Q: The target is acetolactate synthase from Edaphobacter: MVWTYRITAVARPRLVMRLAQVYDQHLLEIDRMSIVRERDVTAVRIEVQCDEYLAHRIHAKLYRLTDIAHVELSNAQEGIVSEGDIPSPNAPSQFDPMTPQP

The starting nanobody is: QVQLVESGGGLVQAGGSLRLSCAVSGRTFSTYAMGWFRQAPGKEREFVAGIKASDGSTYVADSAKGRFTISRDNAKNSVYLQMDSLKPEDTALYYCAANRGLLLIFLRYPMFIDYWGQGTQVTVSS

Backbone model:
Amino acid sequence: MVWTYRITAVARPRLVMRLAQVYDQHLLEIDRMSIVRERDVTAVRIEVQCDEYLAHRIHAKLYRLTDIAHVELSNAQEGIVSEGDIPSPNAPSQFDPMTPQP
Amino acid sequence: QVQLVESGGGLVQAGGSLRLSCAVSGRTFSTYAMGWFRQAPGKEREFVAGIKASDGSTYVADSAKGRFTISRDNAKNSVYLQMDSLKPEDTALYYCAANRGLLLIFLRYPMFIDYWGQGTQVTVSS
Repeated sequence: MVWTYRITAVARPRLVMRLAQVYDQHLLEIDRMSIVRERDVTAVRIEVQCDEYLAHRIHAKLYRLTDIAHVELSNAQEGIVSEGDIPSPNAPSQFDPMTPQP
Repeated sequence: QVQLVESGGGLVQAGGSLRLSCAVSGRTFSTYAMGWFRQAPGKEREFVAGIKASDGSTYVADSAKGRFTISRDNAKNSVYLQMDSLKPEDTALYYCAANRGLLLIFLRYPMFIDYWGQGTQVTVSS
């Protein structure tokens, strides 16, 4: 089953490697990864194939990472399955670069 | 699978108006953020406007701000782009785009888009 993660984070050195490590620790290969870095924000889209249980475990682990502001999990065939709140105290409250930052 | 079909393109004189429509197949339309992109010959596809699924908030690119309005009708599974005060520089193939992301950053760049329409041509003559 194909799962898509949409992640925003504070732009920090090695953030992309830290994200990839989460999948590697679960023996998952990333099928597709798209990255945009603007100012102090990094936005990432990741696709993997795994069962639903593992997909939610990965989502929960990503949600708790330092510098992560938003994590959304969806299944391309079945719609949006899980949405993450903004959990990190170090991240701005909103990581939408089209919205003015204070 | 989601399918997007644009309509409403055509030839119009500068200063004129057009309304683009995008019909979206499937029962989950209300869960998609929707957007419009455009591509002129020899140029990259660029963001024009987006509308979120969650609260219906909208965002318009600086080049179209004050002239273009995006809206959605969940009952008709459709999204619209009202284009007023058209300029020759607005001439392009206009694409409907659909995405599951809650944040507009995932609508802003083509590499993040889940589904594309076929495009509808808008030509603005001077």

A: All structures and binding effects here are computed, not measured.

Q: Numbering each chain sequentially, what happens with L to V at position 104 and F to L at position 112 of the binder's CDR3?

A: L104 touches target M98 and hydrogen-bonds through its backbone to D96. F112 lies against target S34, V36, A43 and R45, with a backbone hydrogen bond to R6. The calculation strongly disfavors this variant and finds no reliable binding mode. Leucine may cover that strand surface less well than a ring, but either change could be responsible.

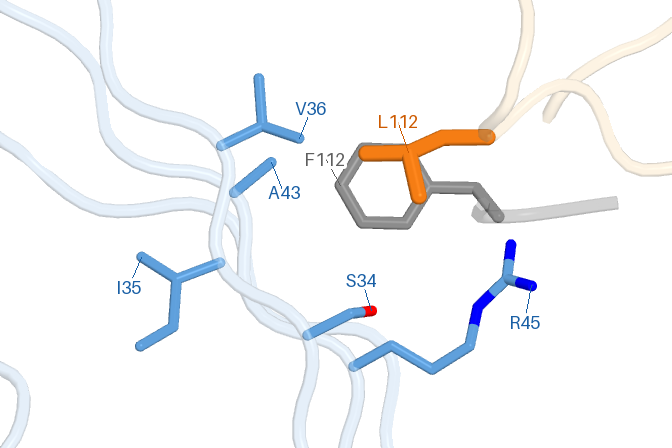
F to L at position 112 near target V36, A43 and R45, with the old side chain gray, the new orange and target residues blue. The close-ups each come from a single predicted structure, whose polar contacts are dashed; a bond that most other predictions lack is treated as absent in the text.

Q: What about G to A at position 101, in CDR3?

A: The glycine only grazes target R6 and E72. Alanine is predicted to strengthen binding, making this the best design so far. Its methyl rests against R6, probably filling a small gap and steadying the loop, although binder F112 loses its hydrogen bond to R6.

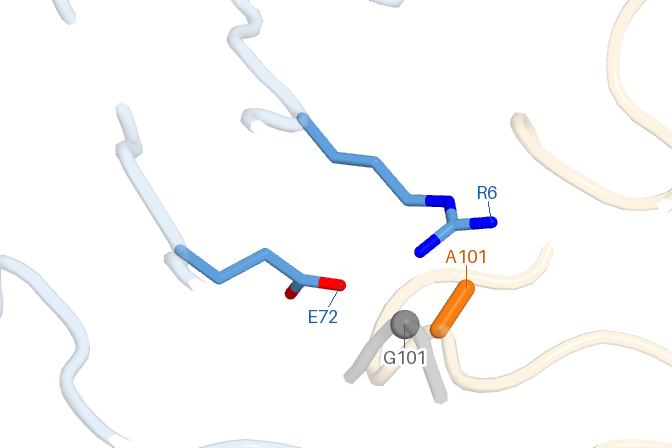
G to A at position 101, with target R6 and E72.

Q: And L to K at position 103?

A: The leucine contacts target H70 and D96. Lysine is predicted to be harmless, without improving matters, so leucine stays. It keeps H70 and adds a salt bridge to target D85, whose benefit may be offset by the cost of taking water away from the charges.

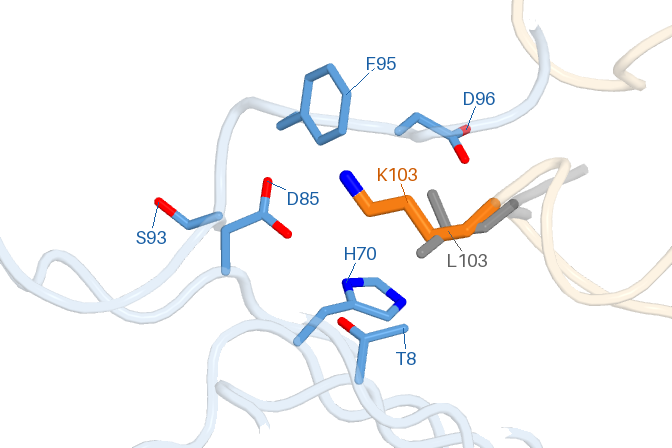
L to K at position 103, with target H70, D85 and D96.

Q: How do K to S at position 52, in CDR2, and I to V at position 105 fare?

A: K52 forms a salt bridge with target D96, while I105 touches A43 and P97 and makes a backbone hydrogen bond to D96. The variant is predicted to bind more weakly and is dropped. Valine preserves those contacts but serine has no lasting partner, so the lost salt bridge is a plausible, unisolated cause.

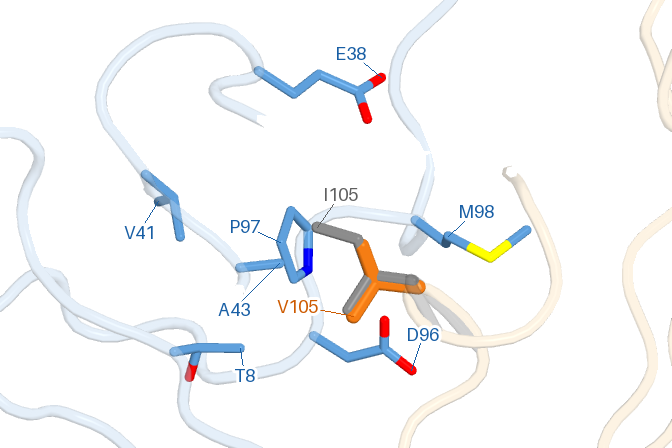
I to V at position 105, with target A43, D96 and P97.

Q: What of S to I at position 57 with N to K at position 99?

A: S57, in CDR2, makes no persistent contact, and N99 sits against target R6. This is a far poorer predicted binder, with no dependable placement. Lysine would bring positive charge beside an arginine, though the isoleucine could also contribute.

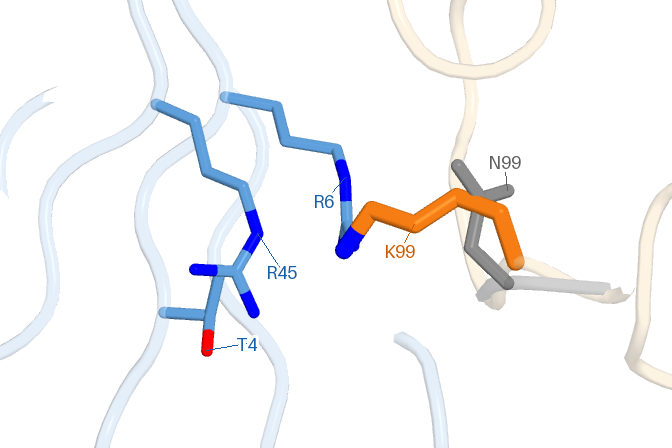
N to K at position 99, overlaid on the earlier pose, with target R6 and R45.

Q: And N to W at position 99 alone?

A: Again the asparagine beside target R6 is replaced. Tryptophan is predicted to be very harmful, leaving no convincing complex. Taken with the lysine variant, this suggests little room for a large side chain, so asparagine stays.

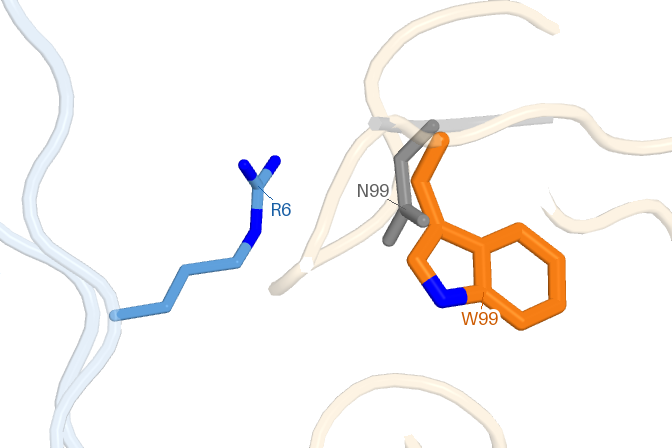
N to W at position 99, overlaid on the earlier pose, with target R6.

Q: What follows from A to P at position 101 and F to I at position 112?

A: A101 touches target R6, and F112 covers S34, V36, A43 and R45. Together the changes are predicted to weaken binding greatly, and the model cannot place the binder reliably. Proline may distort the loop, or isoleucine may substitute poorly for the flat ring.

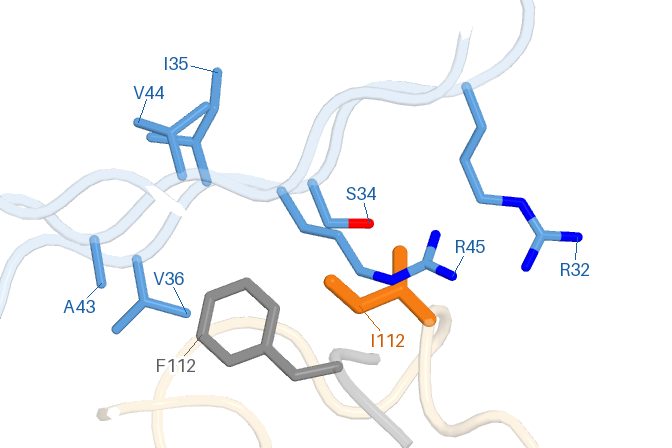
F to I at position 112, overlaid on the earlier pose, with target V36, A43 and R45.

Q: How about R to L at position 100?

A: The arginine contacts target A76 and G79, hydrogen-bonding to the backbone of A76 and, through its own backbone, to R6. Predicted binding is essentially unchanged, and arginine stays for now. Leucine retains G79 and the R6 bond, suggesting that the charged tip is dispensable.

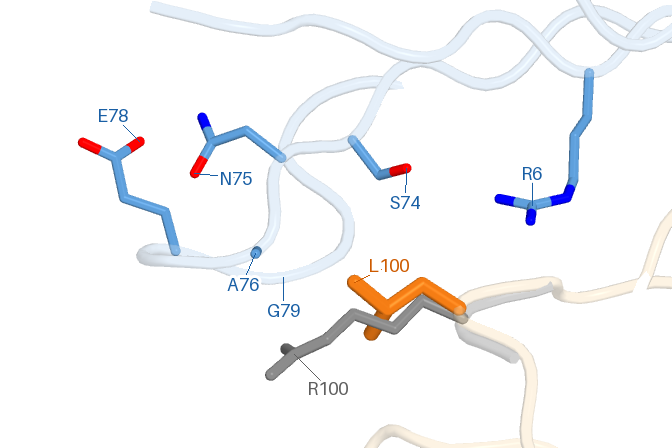
R to L at position 100, with target R6, A76 and G79.

Q: What about L to F at position 104 with Y to H at position 109?

A: L104 meets target M98 and D96, while Y109 touches V36 and hydrogen-bonds to E38. The calculation favors this variant, which becomes the best design so far. Histidine keeps both interactions and also nestles against E38, as does binder I105; the phenylalanine merely brushes M98. A smaller polar ring may suit the glutamate, but the credit cannot be divided.

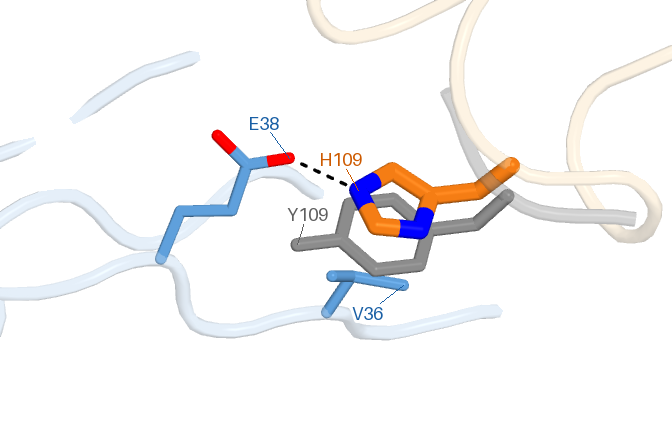
Y to H at position 109, with target V36 and E38.

Q: And Y to T at position 59 with D to Q at position 114?

A: Y59, in CDR2, leans on target P100, and D114 forms salt bridges with target R6 and R45. The variant is predicted to bind much more weakly. Threonine hardly reaches M98, and glutamine scarcely meets the arginines. Losing the negative charge between them is the likelier cause.

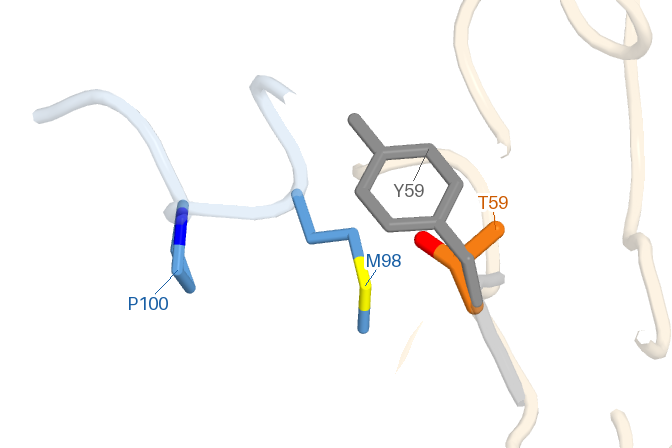
Y to T at position 59, with target M98 and P100.

Q: What does A to V at position 101 do?

A: The alanine rests against target R6. Valine is a poorer predicted binder at this position, so alanine stays. The R6 contact persists and does not explain the difference; perhaps the space fits a methyl but not a branched side chain.

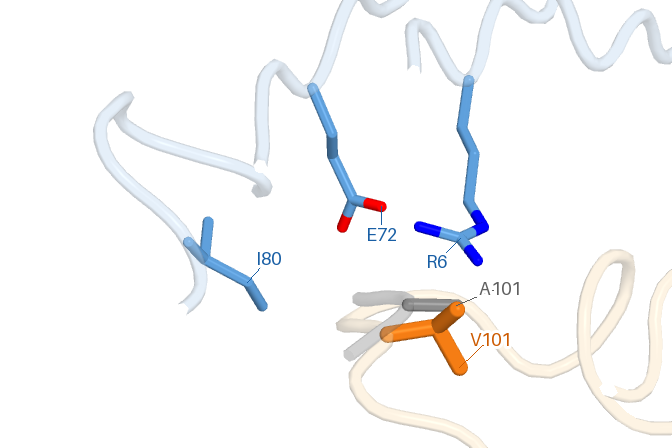
A to V at position 101, with target R6, E72 and I80.

Q: How about R to I at position 108 and Y to W at position 115?

A: R108 now forms a salt bridge with target E38, while Y115 has no regular partner. The pair is predicted to be harmless but no help, and is not kept. Isoleucine touches target M98 instead, possibly compensating for the salt bridge, and tryptophan stays out of contact.

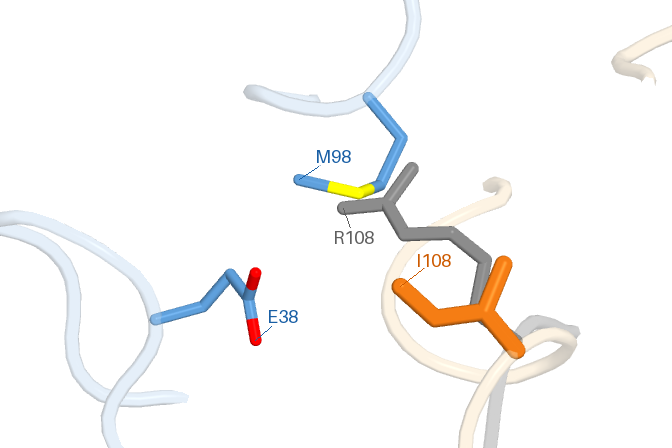
R to I at position 108, with target E38 and M98.

Q: What happens with K to T at position 52 and F to M at position 106?

A: K52 no longer has a stable contact, whereas F106 lies across target R6, I7, T8 and A43. The calculation heavily disfavors the variant, giving no trustworthy arrangement. Flexible methionine may fail to replace the ring against the strands, although both variants altering K52 fare badly, so that change may matter too.

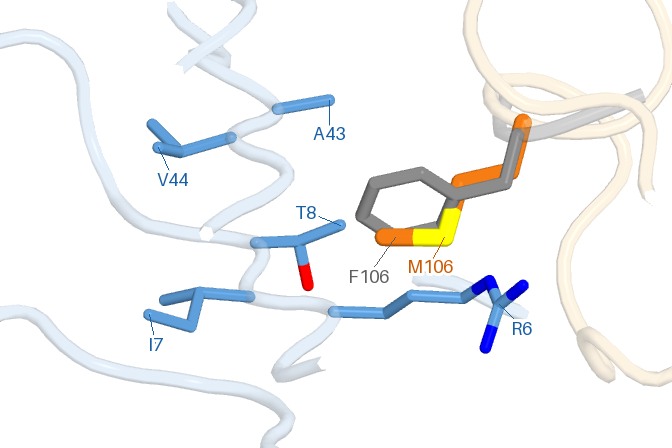
F to M at position 106, with target R6, I7, T8 and A43.

Q: And Y to N at position 59 with R to L at position 100?

A: Y59 contacts target P100, and binder R100 now touches just G79. The variant is predicted to bind more tightly and becomes the best design so far. Leucine reaches target S74 as well as G79, while asparagine makes no lasting contact. Leucine alone was neutral in an earlier design, so neither change earns sole credit. Tyrosine appears dispensable, which points further to D114 in the threonine and glutamine variant.

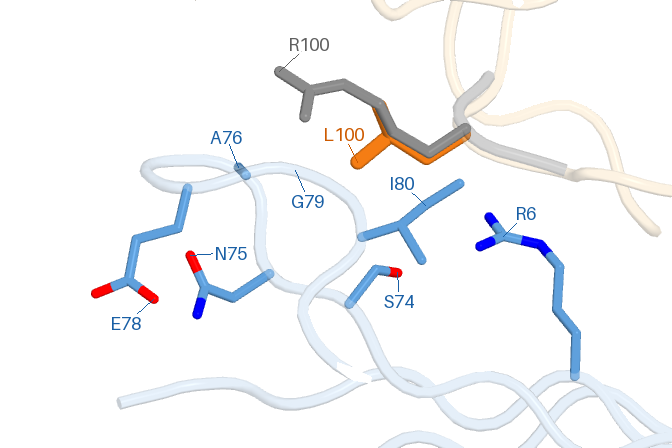
R to L at position 100, with target S74, A76 and G79.

Q: What of L to V at position 103 and I to P at position 105?

A: L103 touches target H70, and I105 touches E38 and A43. These changes are predicted to weaken binding and are set aside. Valine keeps H70, but proline trades both partners for target T8, perhaps because it reshapes the loop.

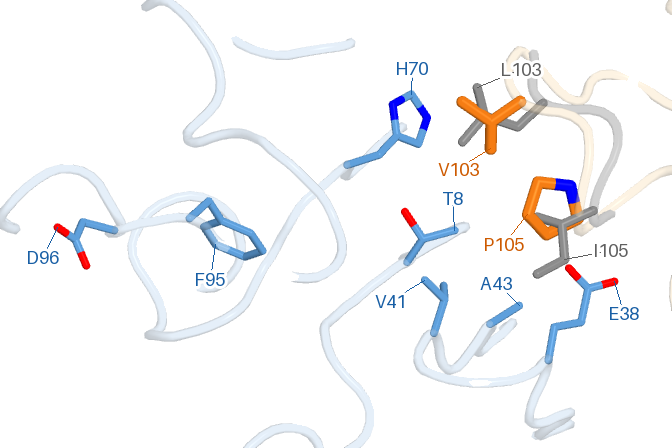
I to P at position 105 and L to V at position 103, with target T8, E38, A43 and H70.

Q: And F to L at both positions 104 and 112?

A: F104 makes no sustained contact, while F112 covers target S34, V36, A43 and R45. The variant is disfavored by the calculation. L104 also stays out of contact, and L112 keeps S34 and V36 but loses A43 and R45. Reduced coverage would fit every replacement of F112, though none is tested alone.

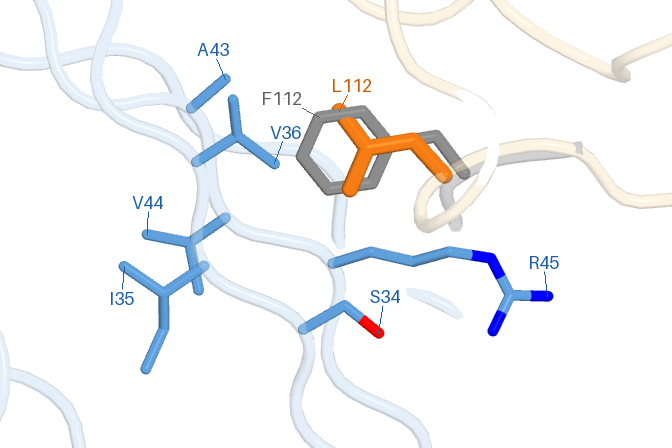
F to L at position 112, with target S34, V36, A43 and R45.

Q: Which design is best overall?

A: The one carrying N59, L100, A101, F104 and H109 is a far better predicted binder than the start, with a confidently modelled interface: QVQLVESGGGLVQAGGSLRLSCAVSGRTFSTYAMGWFRQAPGKEREFVAGIKASDGSTNVADSAKGRFTISRDNAKNSVYLQMDSLKPEDTALYYCAANLALLFIFLRHPMFIDYWGQGTQVTVSS

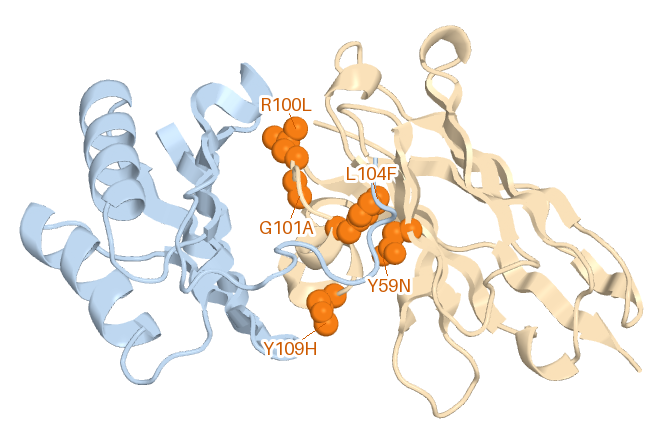
The final complex, with the target pale blue, the binder pale orange and side chains differing from the start as orange spheres.

Q: What does this target want from a binder?

A: The predictions favor a CDR3 spreading hydrophobic side chains over the target's strands. Binder F106 covers target R6 to T8 and A43, and F112 covers S34, V36, A43 and R45, flanked by I105 and M111. Binder L102 lies against target H70, E72, I80 and E83, with a backbone hydrogen bond to E72.

They also favor a negative charge at binder position 114 for target R6 and R45, a polar ring at 109 for E38, and small residues near R6: asparagine at 99 and alanine at 101. Positions 100, 103 and 108 tolerate either charged or aliphatic side chains.

The clearest things to avoid are bulk at 99 and branching at 101. Paired changes also argue, less certainly, against proline at 101 or 105, replacing K52, neutralizing D114 or removing the rings at 106 and 112.